# Interface edits in a nanobody designed against DinB

The target is the damage-inducible protein DinB from Bacillaceae.

Target sequence: MYIKNVIHQLSLCVESVFEMMEMINEEDLHFRPIDDKKSIGELVQHVCELIGADLEIMRGTSQEMMANYYTKVKCSTLDEMKSLLQKNVHDLNEIFFNMKDEELFEKTTSYWGLQYSRFEWLLEILVHFTHHRAQLHMQLVQKKGNINIQLF

Starting nanobody, numbered sequentially rather than by an antibody scheme: EVQVVESGGGLVQPGGSLRLSCAASGFKRIFRLYDIGWYRQAPGNQHERVAIISDIGDTEYPDSVKGRFTISRDNAKNTGYLQMNSLKSEDTAVYYCATKNALWADSDDEYWGQGTQVTVSS

Modelled complex:
């Protein structure tokens, strides 16, 4: 029950990100409002990859193998980023939808030593995704003005 | 409003082929975010799933049609397809297309077409 509610909230956030991506042109990808921060394109890449990255980290993937992961999922086009996000959501559903409580509440350790249960990792993924969704939304507003997207 | 409309049904001889299309329109969410399934129902029987293609392209078939039926999708055209080869008389049924939200596995967000008749007869 509670896994389904968290996944439902994540799916709403993901849908809004897809809606934002439909508003982004290829030239928008290079917009960088703050010199030491991500461009729209870098932020979209990060938003699209983070679910898969956090799933890898939850599974105990080493720092070296995480570097390989980021190289492997690097996208060149907006359409590739959409496909990456879609795949990552699919994988998250496959992992969690039928997970039993015993496995769900077992702790795993990130390569830098952070310990969460798999359930807390799922919550962390929702929080992490929503945080970067907010950054993307703000950059789009800065570039394009008000946009008509339902966030909640 | 969301609509799912099947086409391509008809009368065909045993051993023949048909290609069904599933045209979708009016989705609140982007069509690429949905699984597409084909189902069939013969008189007096329950619905049988004959193919499913996930939002990311994974396919699944029951043994009764595996190797003979192929599901595909064209997200740019908001359309799913079912290629049916080596048709048999037992394939006679009304065929339905259904779409289901893939982002949330327990979603009630699904849409069904009205069905298209496929008849395999000499």

All structures and outcomes described here come from computational predictions of the binding interface, not from measurements.

## Round 1: Position 101

Changing N to Y at position 101, in the binder's CDR3, gives a design that far outperforms the start in silico and becomes the baseline. The starting nanobody cannot be placed reliably on DinB, whereas the variant takes up a defined pose in which Y101 hydrogen bonds to target E15. The longer, more rigid tyrosine plausibly presents a donor to this carboxylate better than asparagine can.

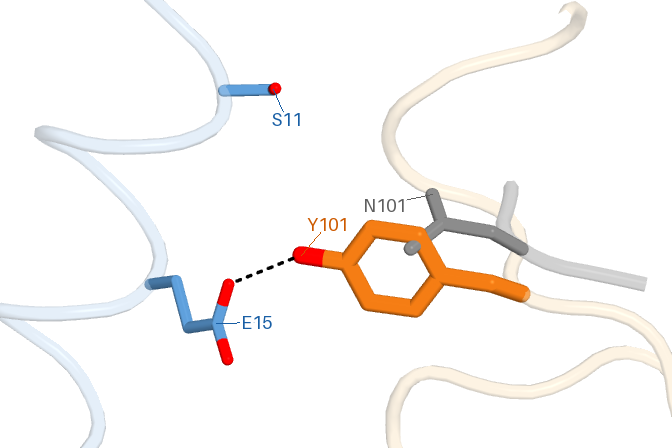
N to Y at position 101 near target S11 and E15, with the old side chain in gray, the new one in orange and target residues in blue. Only one of the repeated predictions is pictured each time, with dashes for its possible hydrogen bonds; the text follows the consensus of the predictions, so the two can differ.

## Round 2: Positions 29 and 104

With R to G at position 29 (CDR1) and W to G at position 104 (CDR3), predicted binding is sharply reduced. In the baseline, R29 lies against target E15 and forms a salt bridge with it, while the W104 ring covers target K4, I7, H8 and F97. Glycine removes both side chains, and no dependable pose remains. The loss cannot be divided between the two edits.

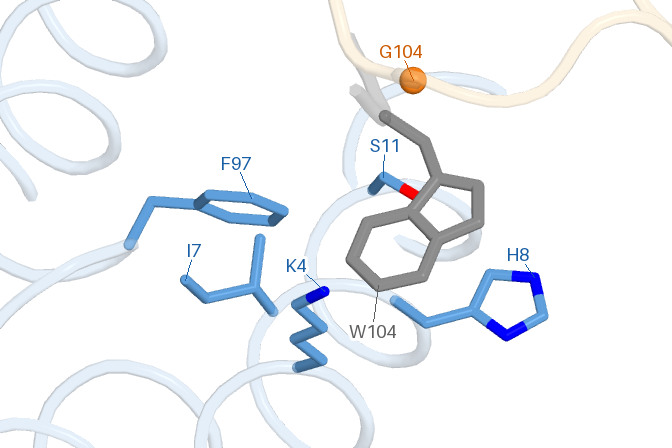
W to G at position 104, overlaid on the baseline pose, with target K4, I7, H8, S11 and F97.

## Round 3: Positions 105 and 106

Two CDR3 edits, A to P at position 105 and D to E at position 106, come out ahead in the prediction, and both are carried forward. P105 keeps alanine's contact with target F97 and adds N93. E106 preserves the salt bridge to target K4 and also rests against K4 and F97. Nearby, the backbone of binder L103 gains a hydrogen bond to target N93. Proline may steady the loop while glutamate extends its reach, but neither is tested alone.

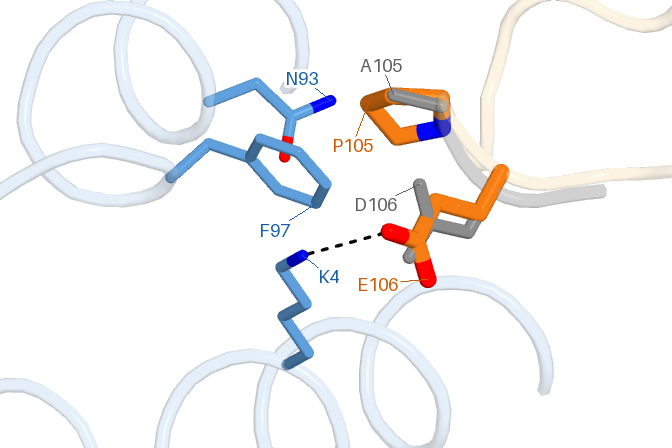
A to P at position 105 and D to E at position 106, with target K4, N93 and F97.

## Round 4: Position 56

Predicted binding is improved by I to Y at position 56, in CDR2, and the edit joins the baseline. Isoleucine touches target Q86 and H90. Tyrosine retains both, reaches K87 and hydrogen bonds to H90. Binder D55 also settles against target Q86, and binder Y101 against target E15. A broad ring with a hydroxyl appears to suit this polar stretch of helix better than a purely aliphatic group.

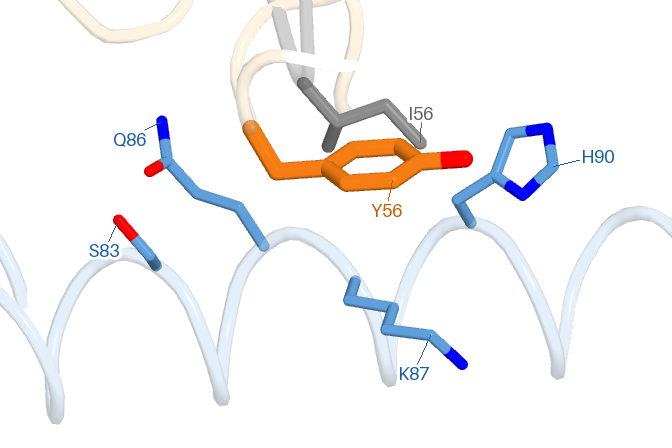
I to Y at position 56, with target S83, Q86, K87 and H90.

## Round 5: Positions 32 and 103

The variant with R to K at position 32 (CDR1) and L to T at position 103 (CDR3) falls far behind in the prediction. Baseline R32 contacts target F18, K82 and Q86, forms a salt bridge with D79, and hydrogen bonds to S83, Q86 and the D79 backbone. Binder L103 sits against target V14, E15 and V89. Lysine keeps the charge but lacks arginine's branched array of donors, and threonine offers less nonpolar surface than leucine. Either could explain why the variant has no reliable placement.

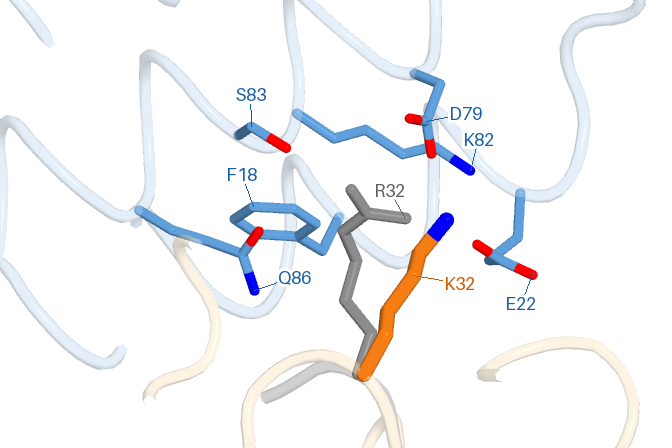
R to K at position 32, overlaid on the baseline pose, with target F18, E22, D79, K82, S83 and Q86.

## Round 6: Position 33

The CDR1 edit L to T at position 33 underperforms in silico by a wide margin. Leucine spans target F18 and Q86, whereas threonine reaches only F18. Binder R32 loses its packing against target Q86 and its bond to the D79 backbone, and binder Y101 loses its packing against target E15. A new contact between binder L103 and target F18 does not compensate. Leucine's bulk may help seat the surrounding residues.

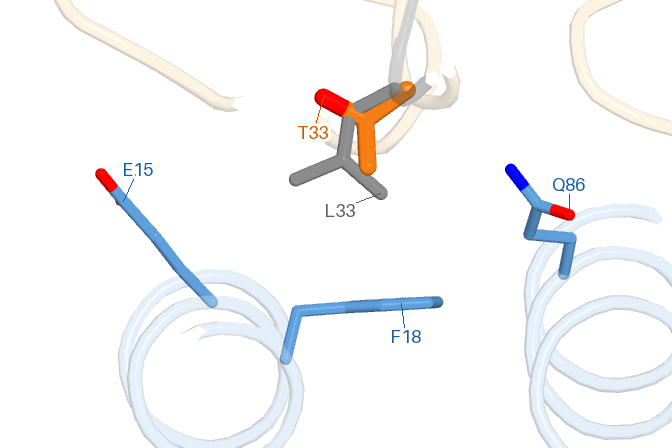
L to T at position 33, with target E15, F18 and Q86.

## Round 7: Position 32

After R to V at position 32, predicted binding is reduced. Valine still touches target F18, and its backbone still hydrogen bonds to Q86, but the D79 salt bridge and the side-chain hydrogen bonds disappear. Binder L33 also loses contact with target Q86. Arginine's polar network therefore seems worth the cost of sitting near the like charge of target K82.

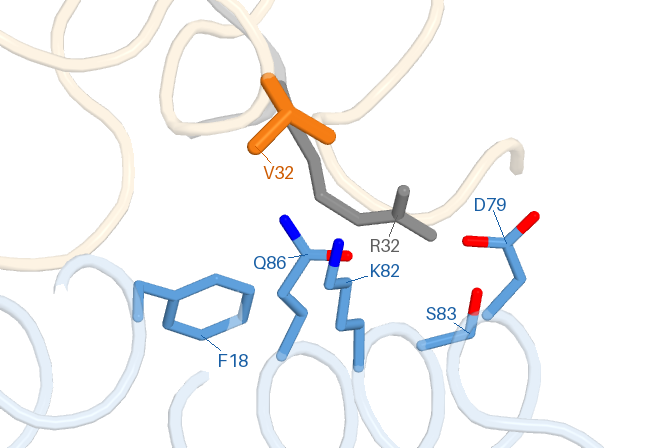
R to V at position 32, with target F18, D79, K82, S83 and Q86.

## Round 8: Positions 56 and 103

Combining Y to D at position 56 with L to S at position 103 leaves the design far behind the baseline in the prediction. Its pose is too uncertain to assign contacts. The edits remove the ring that lies along target Q86, K87 and H90 and the nonpolar group that covers V14 and V89. Small polar side chains probably fill one or both sites poorly.

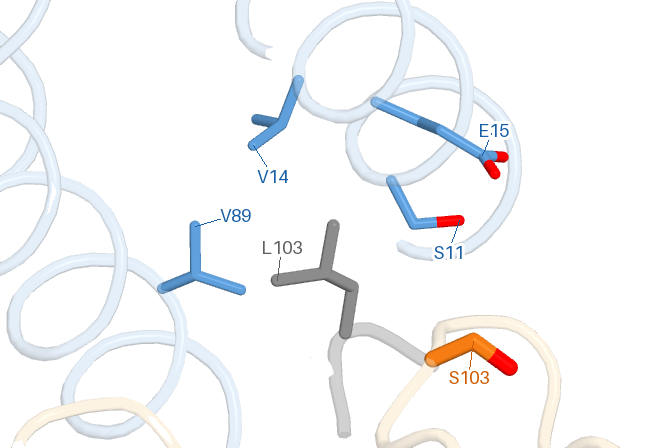
L to S at position 103, overlaid on the baseline pose, with target S11, V14, E15 and V89.

## Round 9: Positions 30 and 55

Together, I to R at position 30 (CDR1) and D to H at position 55 (CDR2) greatly reduce predicted binding. I30 lies across target F18, E19 and E22. Arginine keeps E22 and gains a salt bridge to E19, but gives up F18. H55 makes the same kinds of contact with target Q86 as aspartate does, while binder R32 and L103 each lose some contacts. Trading nonpolar packing for an ion pair may be costly here, although a contribution from histidine cannot be excluded.

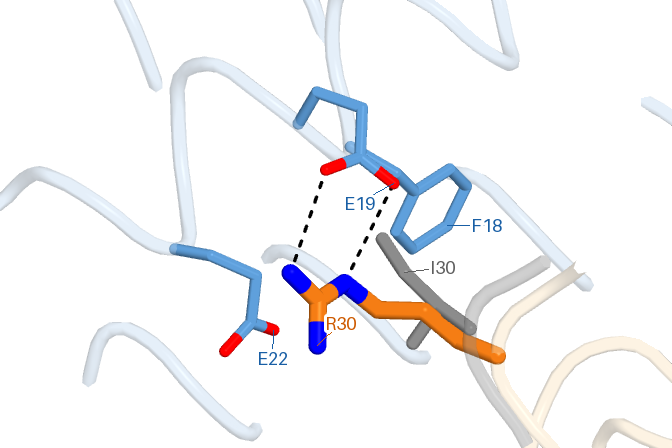
I to R at position 30, with target F18, E19 and E22.

## Round 10: Positions 56 and 106

Restoring two starting residues, through Y to I at position 56 and E to D at position 106, underperforms the baseline in silico. I56 lacks the contact with target K87 and the hydrogen bond to H90. D106 keeps target F97 and the K4 salt bridge, but no longer packs against K4. Binder D55, Y101 and L103 also lose packing. The result agrees with rounds 3 and 4 without separating the two edits.

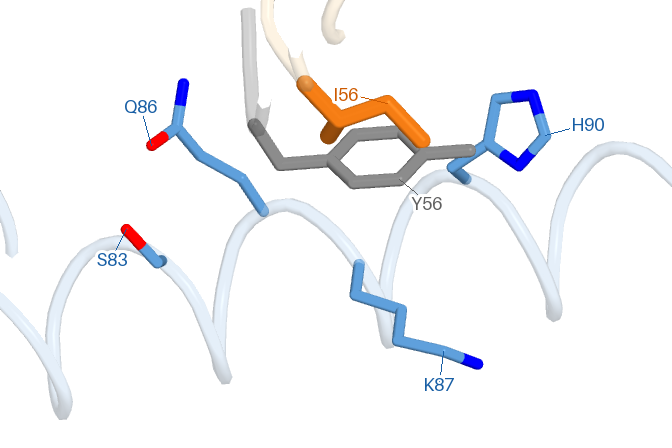
Y to I at position 56, with target S83, Q86, K87 and H90.

## Round 11: Position 103

Predicted binding is much reduced by L to F at position 103. Phenylalanine keeps target V14 and V89 and adds F18 and Q86, but loses E15 and the backbone hydrogen bond to N93. Binder R29, I30 and R32 each give up a contact as well. The larger ring may crowd the site and shift CDR1, which suggests that shape matters here alongside hydrophobicity.

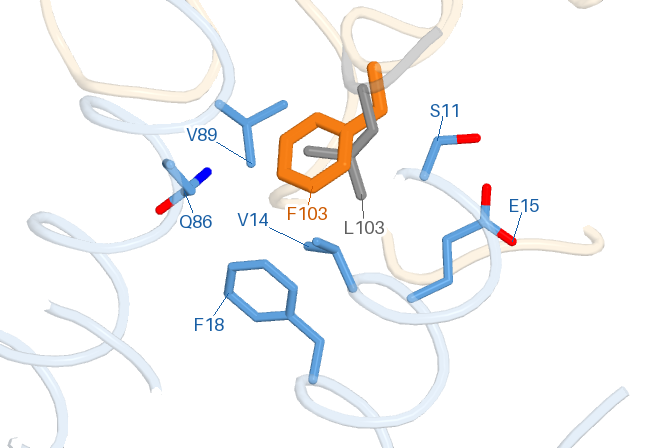
L to F at position 103, with target S11, V14, E15, F18, Q86 and V89.

## Round 12: Positions 32 and 56

A design carrying R to N at position 32 and Y to M at position 56 comes out far behind in the prediction. In place of arginine's network, N32 only grazes target Q86. M56 covers the same target residues as tyrosine but makes no hydrogen bond to H90. Binder D55 shifts its packing from target Q86 to H90 and bonds to it, and binder L103 exchanges target V14 for F18. The contact losses are greater at position 32, though both edits may contribute.

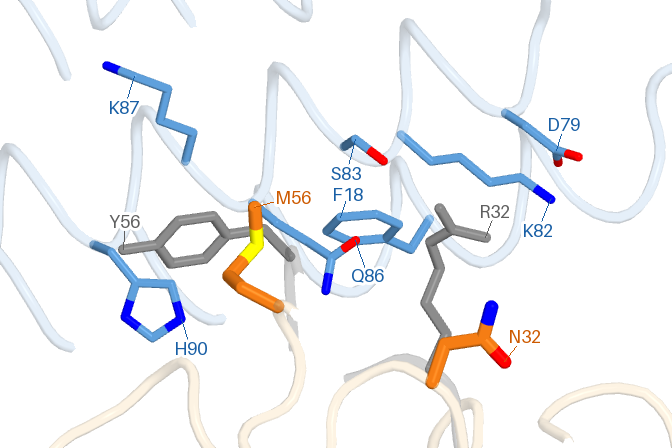
R to N at position 32 and Y to M at position 56, with target residues including F18, D79, Q86 and H90.

## Round 13: Position 101

The edit Y to R at position 101 heavily underperforms in silico. Tyrosine both leans on target E15 and hydrogen bonds to it, whereas the arginine variant finds no trustworthy pose. Opposite charge alone is apparently insufficient, perhaps because the flexible chain cannot reproduce the fit of a ring.

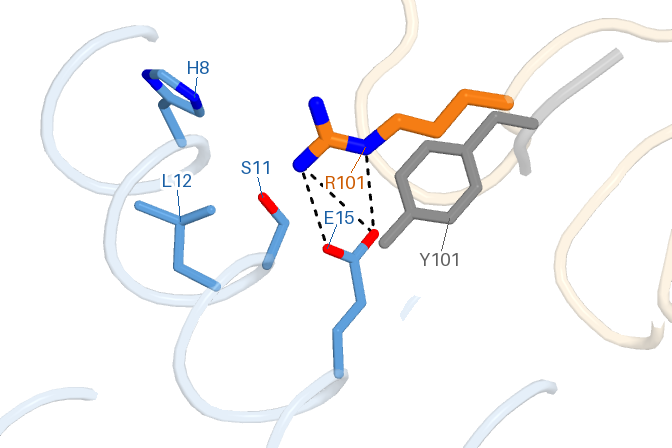
Y to R at position 101, with target H8, S11, L12 and E15.

## Round 14: Position 101

With Y to H at position 101, the design comes out behind in the prediction, though less severely than with arginine. Histidine keeps the hydrogen bond to target E15 but loses the packing, while binder L33 gains a contact with E15. Taken with asparagine and arginine, this suggests a preference for an aromatic donor, with tyrosine's larger ring fitting better.

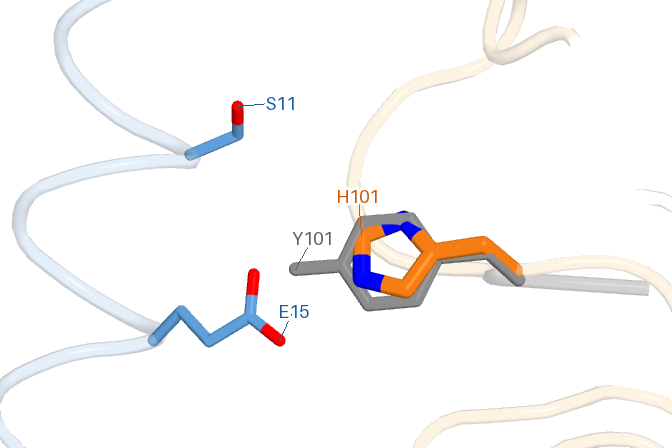
Y to H at position 101, with target S11 and E15.

## Round 15: Position 29

Changing R to F at position 29 strongly reduces predicted binding. The salt bridge and packing with target E15 vanish, and phenylalanine finds no consistent partner. Binder I30, R32 and L33 also lose contacts with target E22, D79 and Q86, respectively. The ion pair may therefore help anchor CDR1 as a whole.

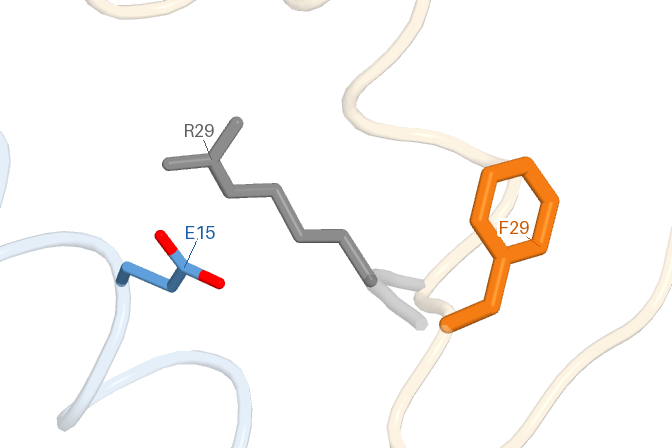
R to F at position 29, with target E15.

## Best design and interface preferences

The best design is the baseline set in round 4, which far outperforms the start in silico and has a confidently predicted interface. It carries I to Y at position 56, N to Y at position 101, A to P at position 105 and D to E at position 106.

Final sequence: EVQVVESGGGLVQPGGSLRLSCAASGFKRIFRLYDIGWYRQAPGNQHERVAIISDYGDTEYPDSVKGRFTISRDNAKNTGYLQMNSLKSEDTAVYYCATKYALWPESDDEYWGQGTQVTVSS

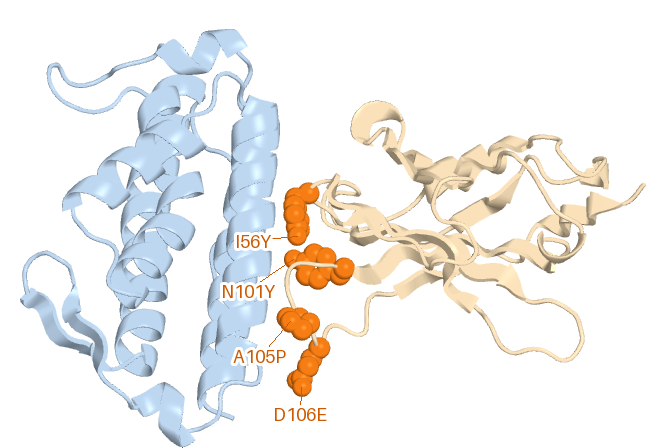
The final complex, with DinB in pale blue, the nanobody in pale orange and side chains that differ from the start as orange spheres.

On this helical face of DinB, the predictions favor well-fitted nonpolar side chains flanked by specific polar contacts. In CDR1, they favor arginines at positions 29 and 32 to pair with target E15 and D79, and I30 and L33 against target F18. In CDR2, D55 meets target Q86, and tyrosine at position 56 both packs and hydrogen bonds at target H90. In CDR3, they favor tyrosine at position 101 for target E15 and leucine at position 103 for target V14 and V89. Binder W104, P105 and E106 cover the patch around target K4 and F97, although these, like I30 and D55, are tested only in paired edits.

The predictions disfavor shortening the packing residues, enlarging position 103 to phenylalanine and replacing either contacting CDR1 arginine. They also give no support to adding a positive charge simply because a target glutamate lies nearby.